Mutating an antibody Fv against clostridial BamE

The target is outer membrane protein assembly factor BamE from Clostridia: MKEFVWKHKKLTVIGFAILFFFSRNIIIHTFSTEKWEKYPENRVDMVDDLLEKNELLGMTKQEVFLLLGQPTENAYFKTENNMVYYLGPERGLIRIDSEWLVLEIQENRVSKVDICRD

The starting Fv, numbered sequentially along each chain, is: VH: EVQLVESGGDLVKPGGSLKLSCAASGFDFDDYQMSWVRQTPDKRLEWVATIAQGGINKYYPDTVKGRFTISRDNAKNTLYLQMSSLKSEDTAMYYCTRNLKLGSISLYIMEYWGQGTSVTVSS VL: NIMMTQSPSSLAVSAGEKVTMNCKSSQSLSSDDDGNYFLAWYQQKPGQSPKLLIYWASTRQSGVPDRFTGSGSGTDFTLTISSVQTEDLAVYYCHQFLFDSPRTFGGGTKLEIK

Backbone model:
Amino acid sequence: MKEFVWKHKKLTVIGFAILFFFSRNIIIHTFSTEKWEKYPENRVDMVDDLLEKNELLGMTKQEVFLLLGQPTENAYFKTENNMVYYLGPERGLIRIDSEWLVLEIQENRVSKVDICRD
Amino acid sequence: EVQLVESGGDLVKPGGSLKLSCAASGFDFDDYQMSWVRQTPDKRLEWVATIAQGGINKYYPDTVKGRFTISRDNAKNTLYLQMSSLKSEDTAMYYCTRNLKLGSISLYIMEYWGQGTSVTVSS
Amino acid sequence: NIMMTQSPSSLAVSAGEKVTMNCKSSQSLSSDDDGNYFLAWYQQKPGQSPKLLIYWASTRQSGVPDRFTGSGSGTDFTLTISSVQTEDLAVYYCHQFLFDSPRTFGGGTKLEIK
């Protein structure tokens, strides 16, 4: 009886730890405008989810702003006809460069979506 | 009840520096964009700075860019404005504001305003 | 920068009268055909901080009386008070919050009650 109760407590703690890490991983990689605005250096973790769930091509600049907020000021890839978002340090083992979301704009609409490294 | 209480306004000479503070309460401070807006003696309103929820992204008009720095301490529920190279045209009442949020979408609309703190730049 | 021009600069009316004040922007504040205009109105009573009245040109903030109506489109916007009350004595500011420009305010319209 005591060993059975002890085993169930141990399994419960292990189960909670697994659920915690699994839930944390889902939260980190799920896009939301709120997390995107609050944690700009972590955008690399959610940008794939953003692109999967949202068709950015054809969005107006205003729709992009309402989804992603203000473009990054003084961005490396900034031109007259784009909107650029810092995504954070590049993904992978050696993180020397940064990743950027670059949206080309034609006639007030997104005409091209790229992820670039600087 | 949302409360925003500014402090740190003073009389300073041109070229001087001053740091304003805003104590926030009654809401989850780190979930909101915050702004500073000033009102000059002629009663005109001018946006001064905005800071994103995480304290990393900051935005300024050209009139103060390079001279003013907005910052926040989310652990202390406090917004700051560091002002340097002050000019007579910086004389104003400085308001701490909380931006409007509709669901997850932050808008550059000042939903709540503090009572303001007065800054005078004069010889 | 987008210039915001308010008119008239001041006016005086009797309680119960209808008041209309105007705000004009130097550029369109509309993004598309969905009717979202990046325009807000603030009220500042004597000795007080500004208070948000209206956003999206026509949406009243919670707690704002229905005698306050915002309207307009493109570059031309109007704040109307259908029956002015004595507590409506204030300066009224329009404000554009278009995302790709510095946020700017109109010069204000001072409303006085006779």

All structures here are computed, so every effect on binding is a prediction rather than a measurement.

1. The first step is heavy-chain Q53R in CDR-H2, where the glutamine hydrogen-bonds to target E37 and rests against K38. Predicted recognition of the target is about equal to that of the parent sequence, so Q53 stays. The arginine forms a salt bridge with target E37, but heavy-chain K65 and K101 lose theirs to target E73 and E34, which may cancel the gain.

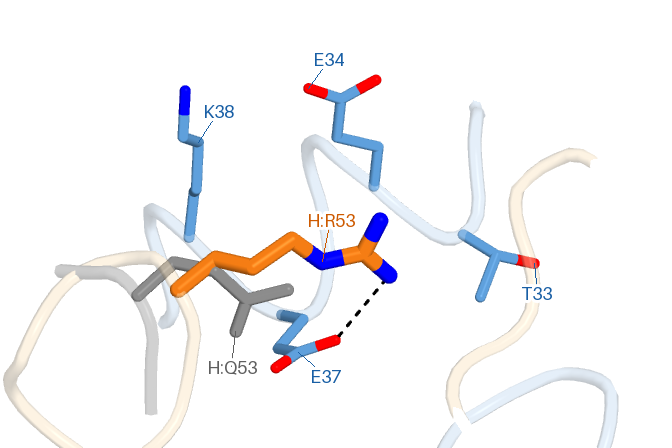
Heavy-chain Q53R beside target T33, E34, E37 and K38, with the old side chain gray, the new one orange and target residues blue. Here and below, any dashes link polar atoms that lie close in one sampled model; a bond that most other predictions lack is treated as absent in the text.

2. Heavy-chain Q33E changes a CDR-H1 glutamine that only grazes target E37. The model expects binding to hold, and the mutation is dropped. The glutamate puts like charge near target E37, a cost perhaps offset by new packing between heavy-chain S104 and target E34.

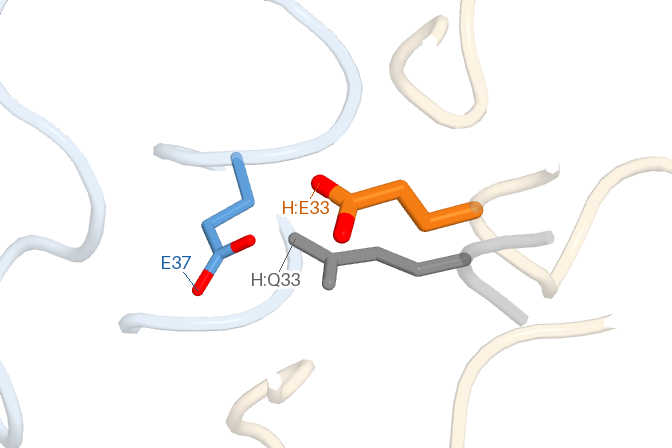
Heavy-chain Q33E with target E37.

3. Heavy-chain K101E reverses the charge of a CDR-H3 lysine that pairs with target E34. The variant shows essentially unchanged predicted binding, and K101 remains. The glutamate finds no stable partner, while heavy-chain Q33 gains a hydrogen bond to target E37. The original salt bridge seems either minor or easily compensated.

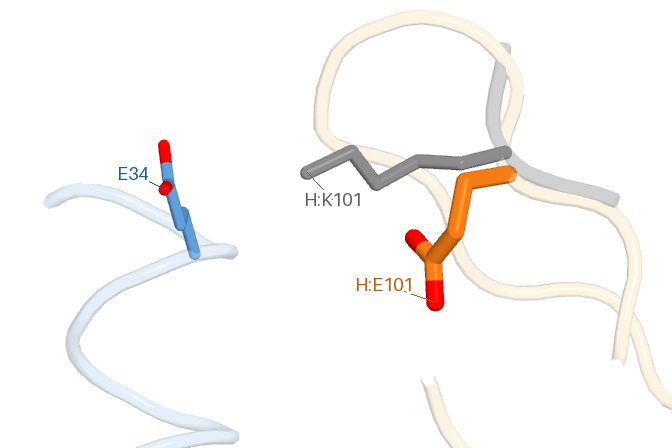
Heavy-chain K101E with target E34.

4. Heavy-chain D30E lengthens a CDR-H1 acid that lies against target K38 and forms a salt bridge with it. This is predicted to make the binder superior to the parent sequence, so E30 carries forward. The contacts with target K38 persist, and the differences lie elsewhere: heavy-chain S104 meets target E34, light-chain W56 and F99 meet target L66 and M83 respectively, and heavy-chain K65 loses its salt bridge. The added packing may matter more than the longer acid itself.

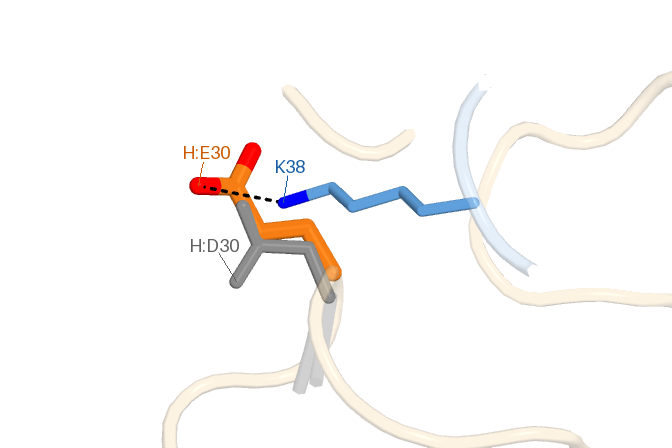
Heavy-chain D30E with target K38.

5. Light-chain S31L replaces a CDR-L1 serine that just brushes target Q62. Modelled recognition improves over the parent sequence, and L31 is kept. The leucine packs against target K61 and Q62, plausibly covering the nonpolar stems of their side chains. Nearby contacts rearrange, with light-chain D32 and N36 gaining hydrogen bonds to target T60 and Q62.

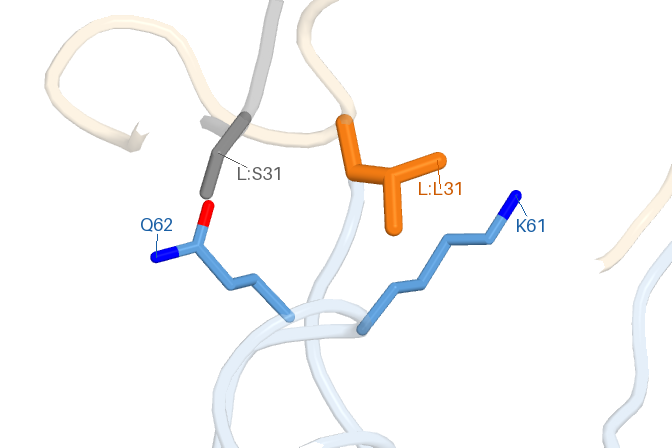
Light-chain S31L with target K61 and Q62, the old binder laid onto the new pose.

6. This step combines heavy-chain K101R and light-chain F99Y. The lysine pairs with target E34, while the CDR-L3 phenylalanine sits against target F65, P71 and M83 and makes a backbone hydrogen bond to Q70. The model expects binding to fall sharply, and both are discarded. No reliable pose emerges to explain this. A hydroxyl may be unwelcome in that hydrophobic patch, but the arginine could also be responsible.

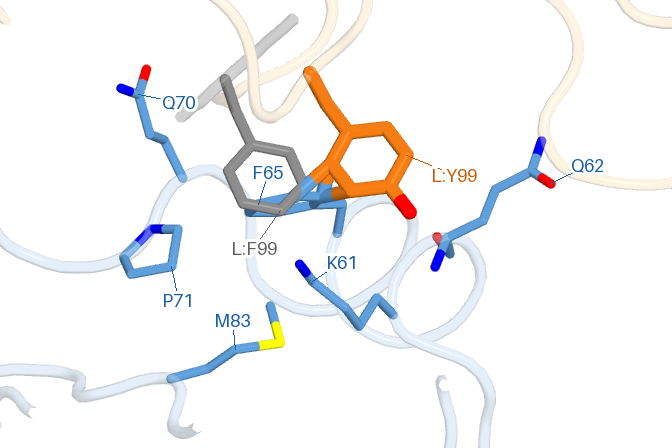
Light-chain F99Y with target K61, Q62, F65, Q70, P71 and M83.

7. Heavy-chain Y59I removes a CDR-H2 ring lying against target Q70 and E73. The variant shows reduced predicted binding, so the parent sequence stands. Isoleucine still touches target E73 but loses Q70, suggesting that its shorter, beta-branched shape cannot span both.

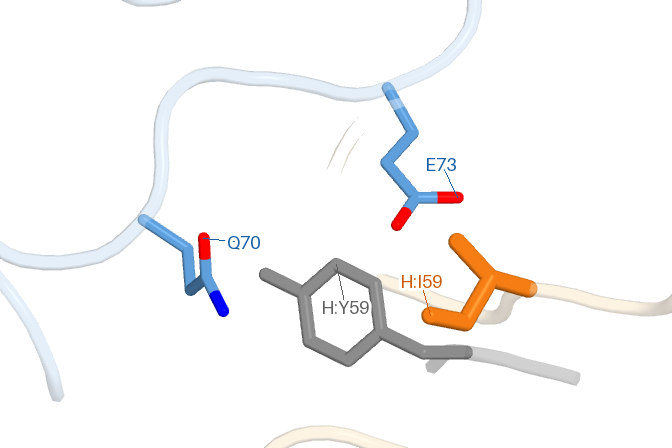
Heavy-chain Y59I with target Q70 and E73.

8. Next come heavy-chain N57D in CDR-H2 and light-chain D100E in CDR-L3. The asparagine rests on target P40, and the light-chain aspartate scarcely reaches target K61. In computed binding the pair is superior to the parent sequence, and both are adopted. Heavy-chain D57 keeps target P40 and adds a salt bridge to R43, while light-chain E100 forms one with target K61. Charge pairing probably explains the gain, though neither mutation can be credited alone.

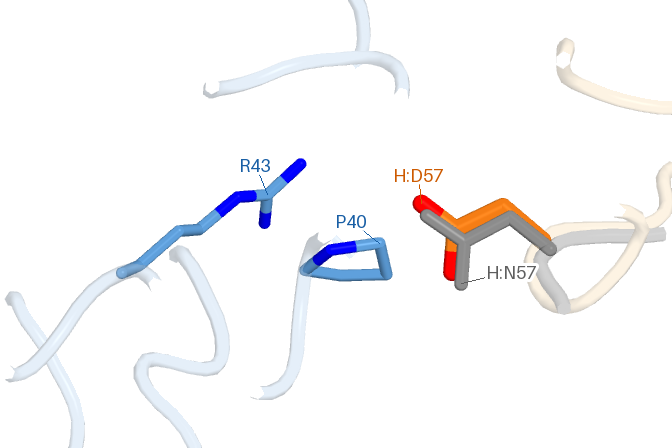
Heavy-chain N57D with target P40 and R43.

9. Light-chain D32E and N36K both alter CDR-L1. The aspartate hydrogen-bonds to target T60 and N108 and touches Q62, while the asparagine has a backbone hydrogen bond with target Q62. Predicted recognition roughly matches the parent sequence, which is retained. The glutamate trades its bond to target N108 for one to Q62 and approaches the like-charged E63, and the lysine makes little contact. A new bond from light-chain D34 to target Q62 may help even things out.

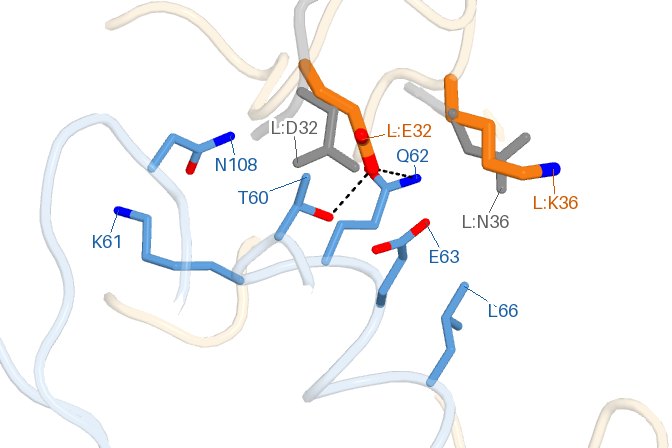
Light-chain D32E and N36K with target T60, Q62, E63 and N108.

10. Heavy-chain Y59L and Y108S replace two tyrosines. The first contacts target Q70 and E73, and the second, in CDR-H3, leans on target Q70 and hydrogen-bonds to it. The model expects binding to rise, and both join the parent sequence. Leucine keeps both contacts, unlike isoleucine in step 7, so branching may matter. The serine has no lasting contact, and light-chain F99 regains target K61. These contacts do not fully explain the gain or show which mutation supplies it.

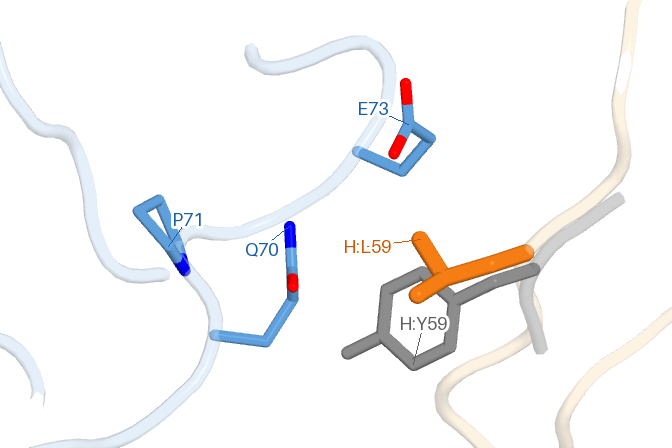
Heavy-chain Y59L with target Q70, P71 and E73.

11. Heavy-chain D57Y and S106R change the aspartate paired with target R43 and a CDR-H3 serine that hydrogen-bonds twice to target E37. The variant shows greatly reduced predicted binding and is set aside. The model cannot place it with confidence. Losing the salt bridge, or crowding either site with a bulky side chain, could be the cause.

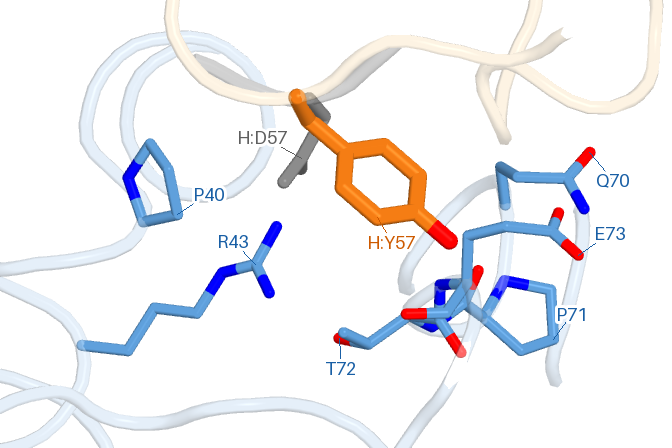
Heavy-chain D57Y laid onto the earlier design's pose, with target P40, R43 and Q70 through E73.

12. Heavy-chain E30D reverses step 4, shortening the glutamate paired with target K38. Predicted binding is on par with the parent sequence, so E30 stays. Aspartate keeps the packing and salt bridge and adds a backbone hydrogen bond to target K38. Either acid appears adequate in this background.

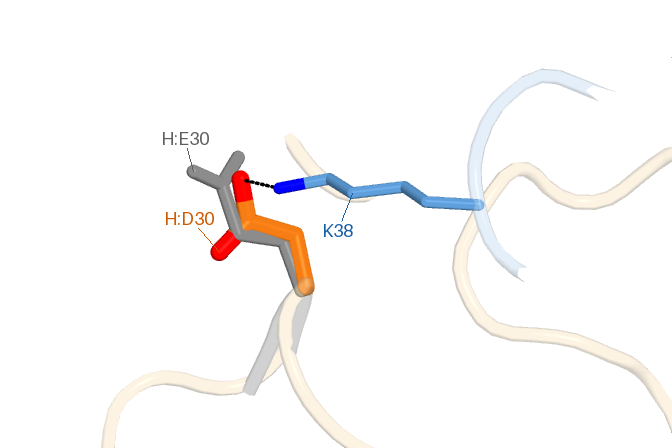
Heavy-chain E30D with target K38.

13. Light-chain F38Y adds a hydroxyl to a CDR-L1 ring nestled against target Q62 and F65. Modelled recognition is far poorer than in the parent sequence, and F38 is retained. Without a trustworthy pose the reason is uncertain, but the hydroxyl may lack room or end up buried without a partner.

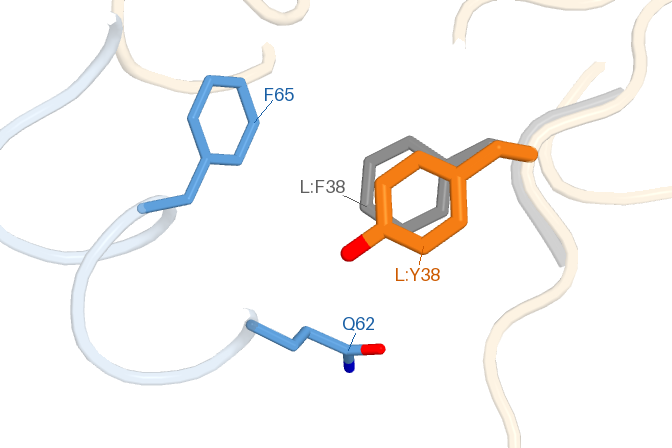
Light-chain F38Y laid onto the earlier design's pose, with target Q62 and F65.

14. Heavy-chain I105T comes with light-chain D32S. The CDR-H3 isoleucine packs against target T33 and L66, and the aspartate engages target T60, Q62 and N108. The model expects binding to hold, and neither is adopted. Threonine stays against target L66 and hydrogen-bonds to its backbone, whereas serine only skims target N108. The threonine's bond, plus one from light-chain N36 to target Q62, may balance the lost contacts.

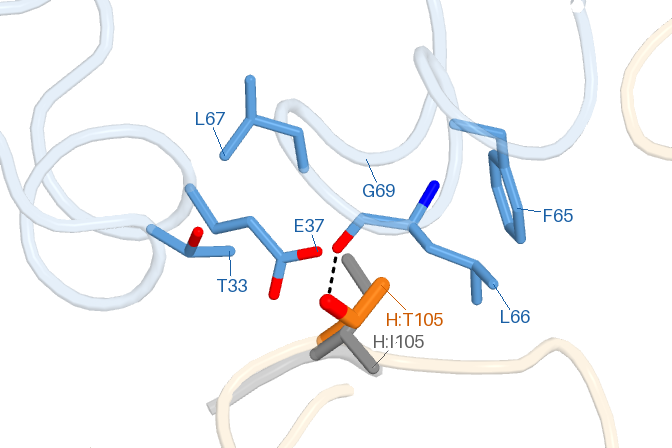
Heavy-chain I105T with target T33, E37, F65, L66, L67 and G69.

The best design comes from step 10 and is predicted to bind far better than the start, with a confidently modelled interface. It carries heavy-chain D30E, N57D, Y59L and Y108S, plus light-chain S31L and D100E.

Its sequence is: VH: EVQLVESGGDLVKPGGSLKLSCAASGFDFEDYQMSWVRQTPDKRLEWVATIAQGGIDKLYPDTVKGRFTISRDNAKNTLYLQMSSLKSEDTAMYYCTRNLKLGSISLSIMEYWGQGTSVTVSS VL: NIMMTQSPSSLAVSAGEKVTMNCKSSQSLSLDDDGNYFLAWYQQKPGQSPKLLIYWASTRQSGVPDRFTGSGSGTDFTLTISSVQTEDLAVYYCHQFLFESPRTFGGGTKLEIK

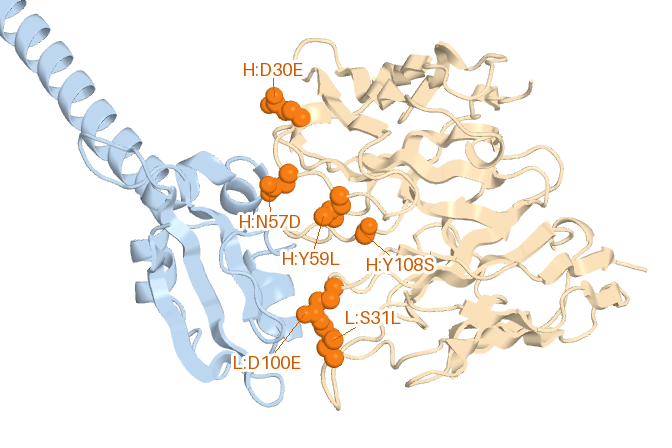
The final complex, with the target pale blue, the binder pale orange and side chains that differ from the start as orange spheres.

Against this target, the predictions favor acids facing its basic residues: heavy-chain 30 and 31 at target K38, heavy-chain 57 at target R43, and a glutamate at light-chain 100 to reach target K61. They also favor nonpolar packing, with light-chain L31, F38 and F99 covering the surface around target K61, Q62 and F65. Heavy-chain 59 suits a side chain that spans target Q70 and E73, as leucine does. Polar heavy-chain Q53 and S106 supply hydrogen bonds to target E37, while the heavy-chain K101 salt bridge and Y108 ring look dispensable.

The predictions argue against tyrosine at light-chain 38 and isoleucine at heavy-chain 59. They also strongly disfavor heavy-chain K101R with light-chain F99Y, and heavy-chain D57Y with S106R, although the blame within each pair is unresolved.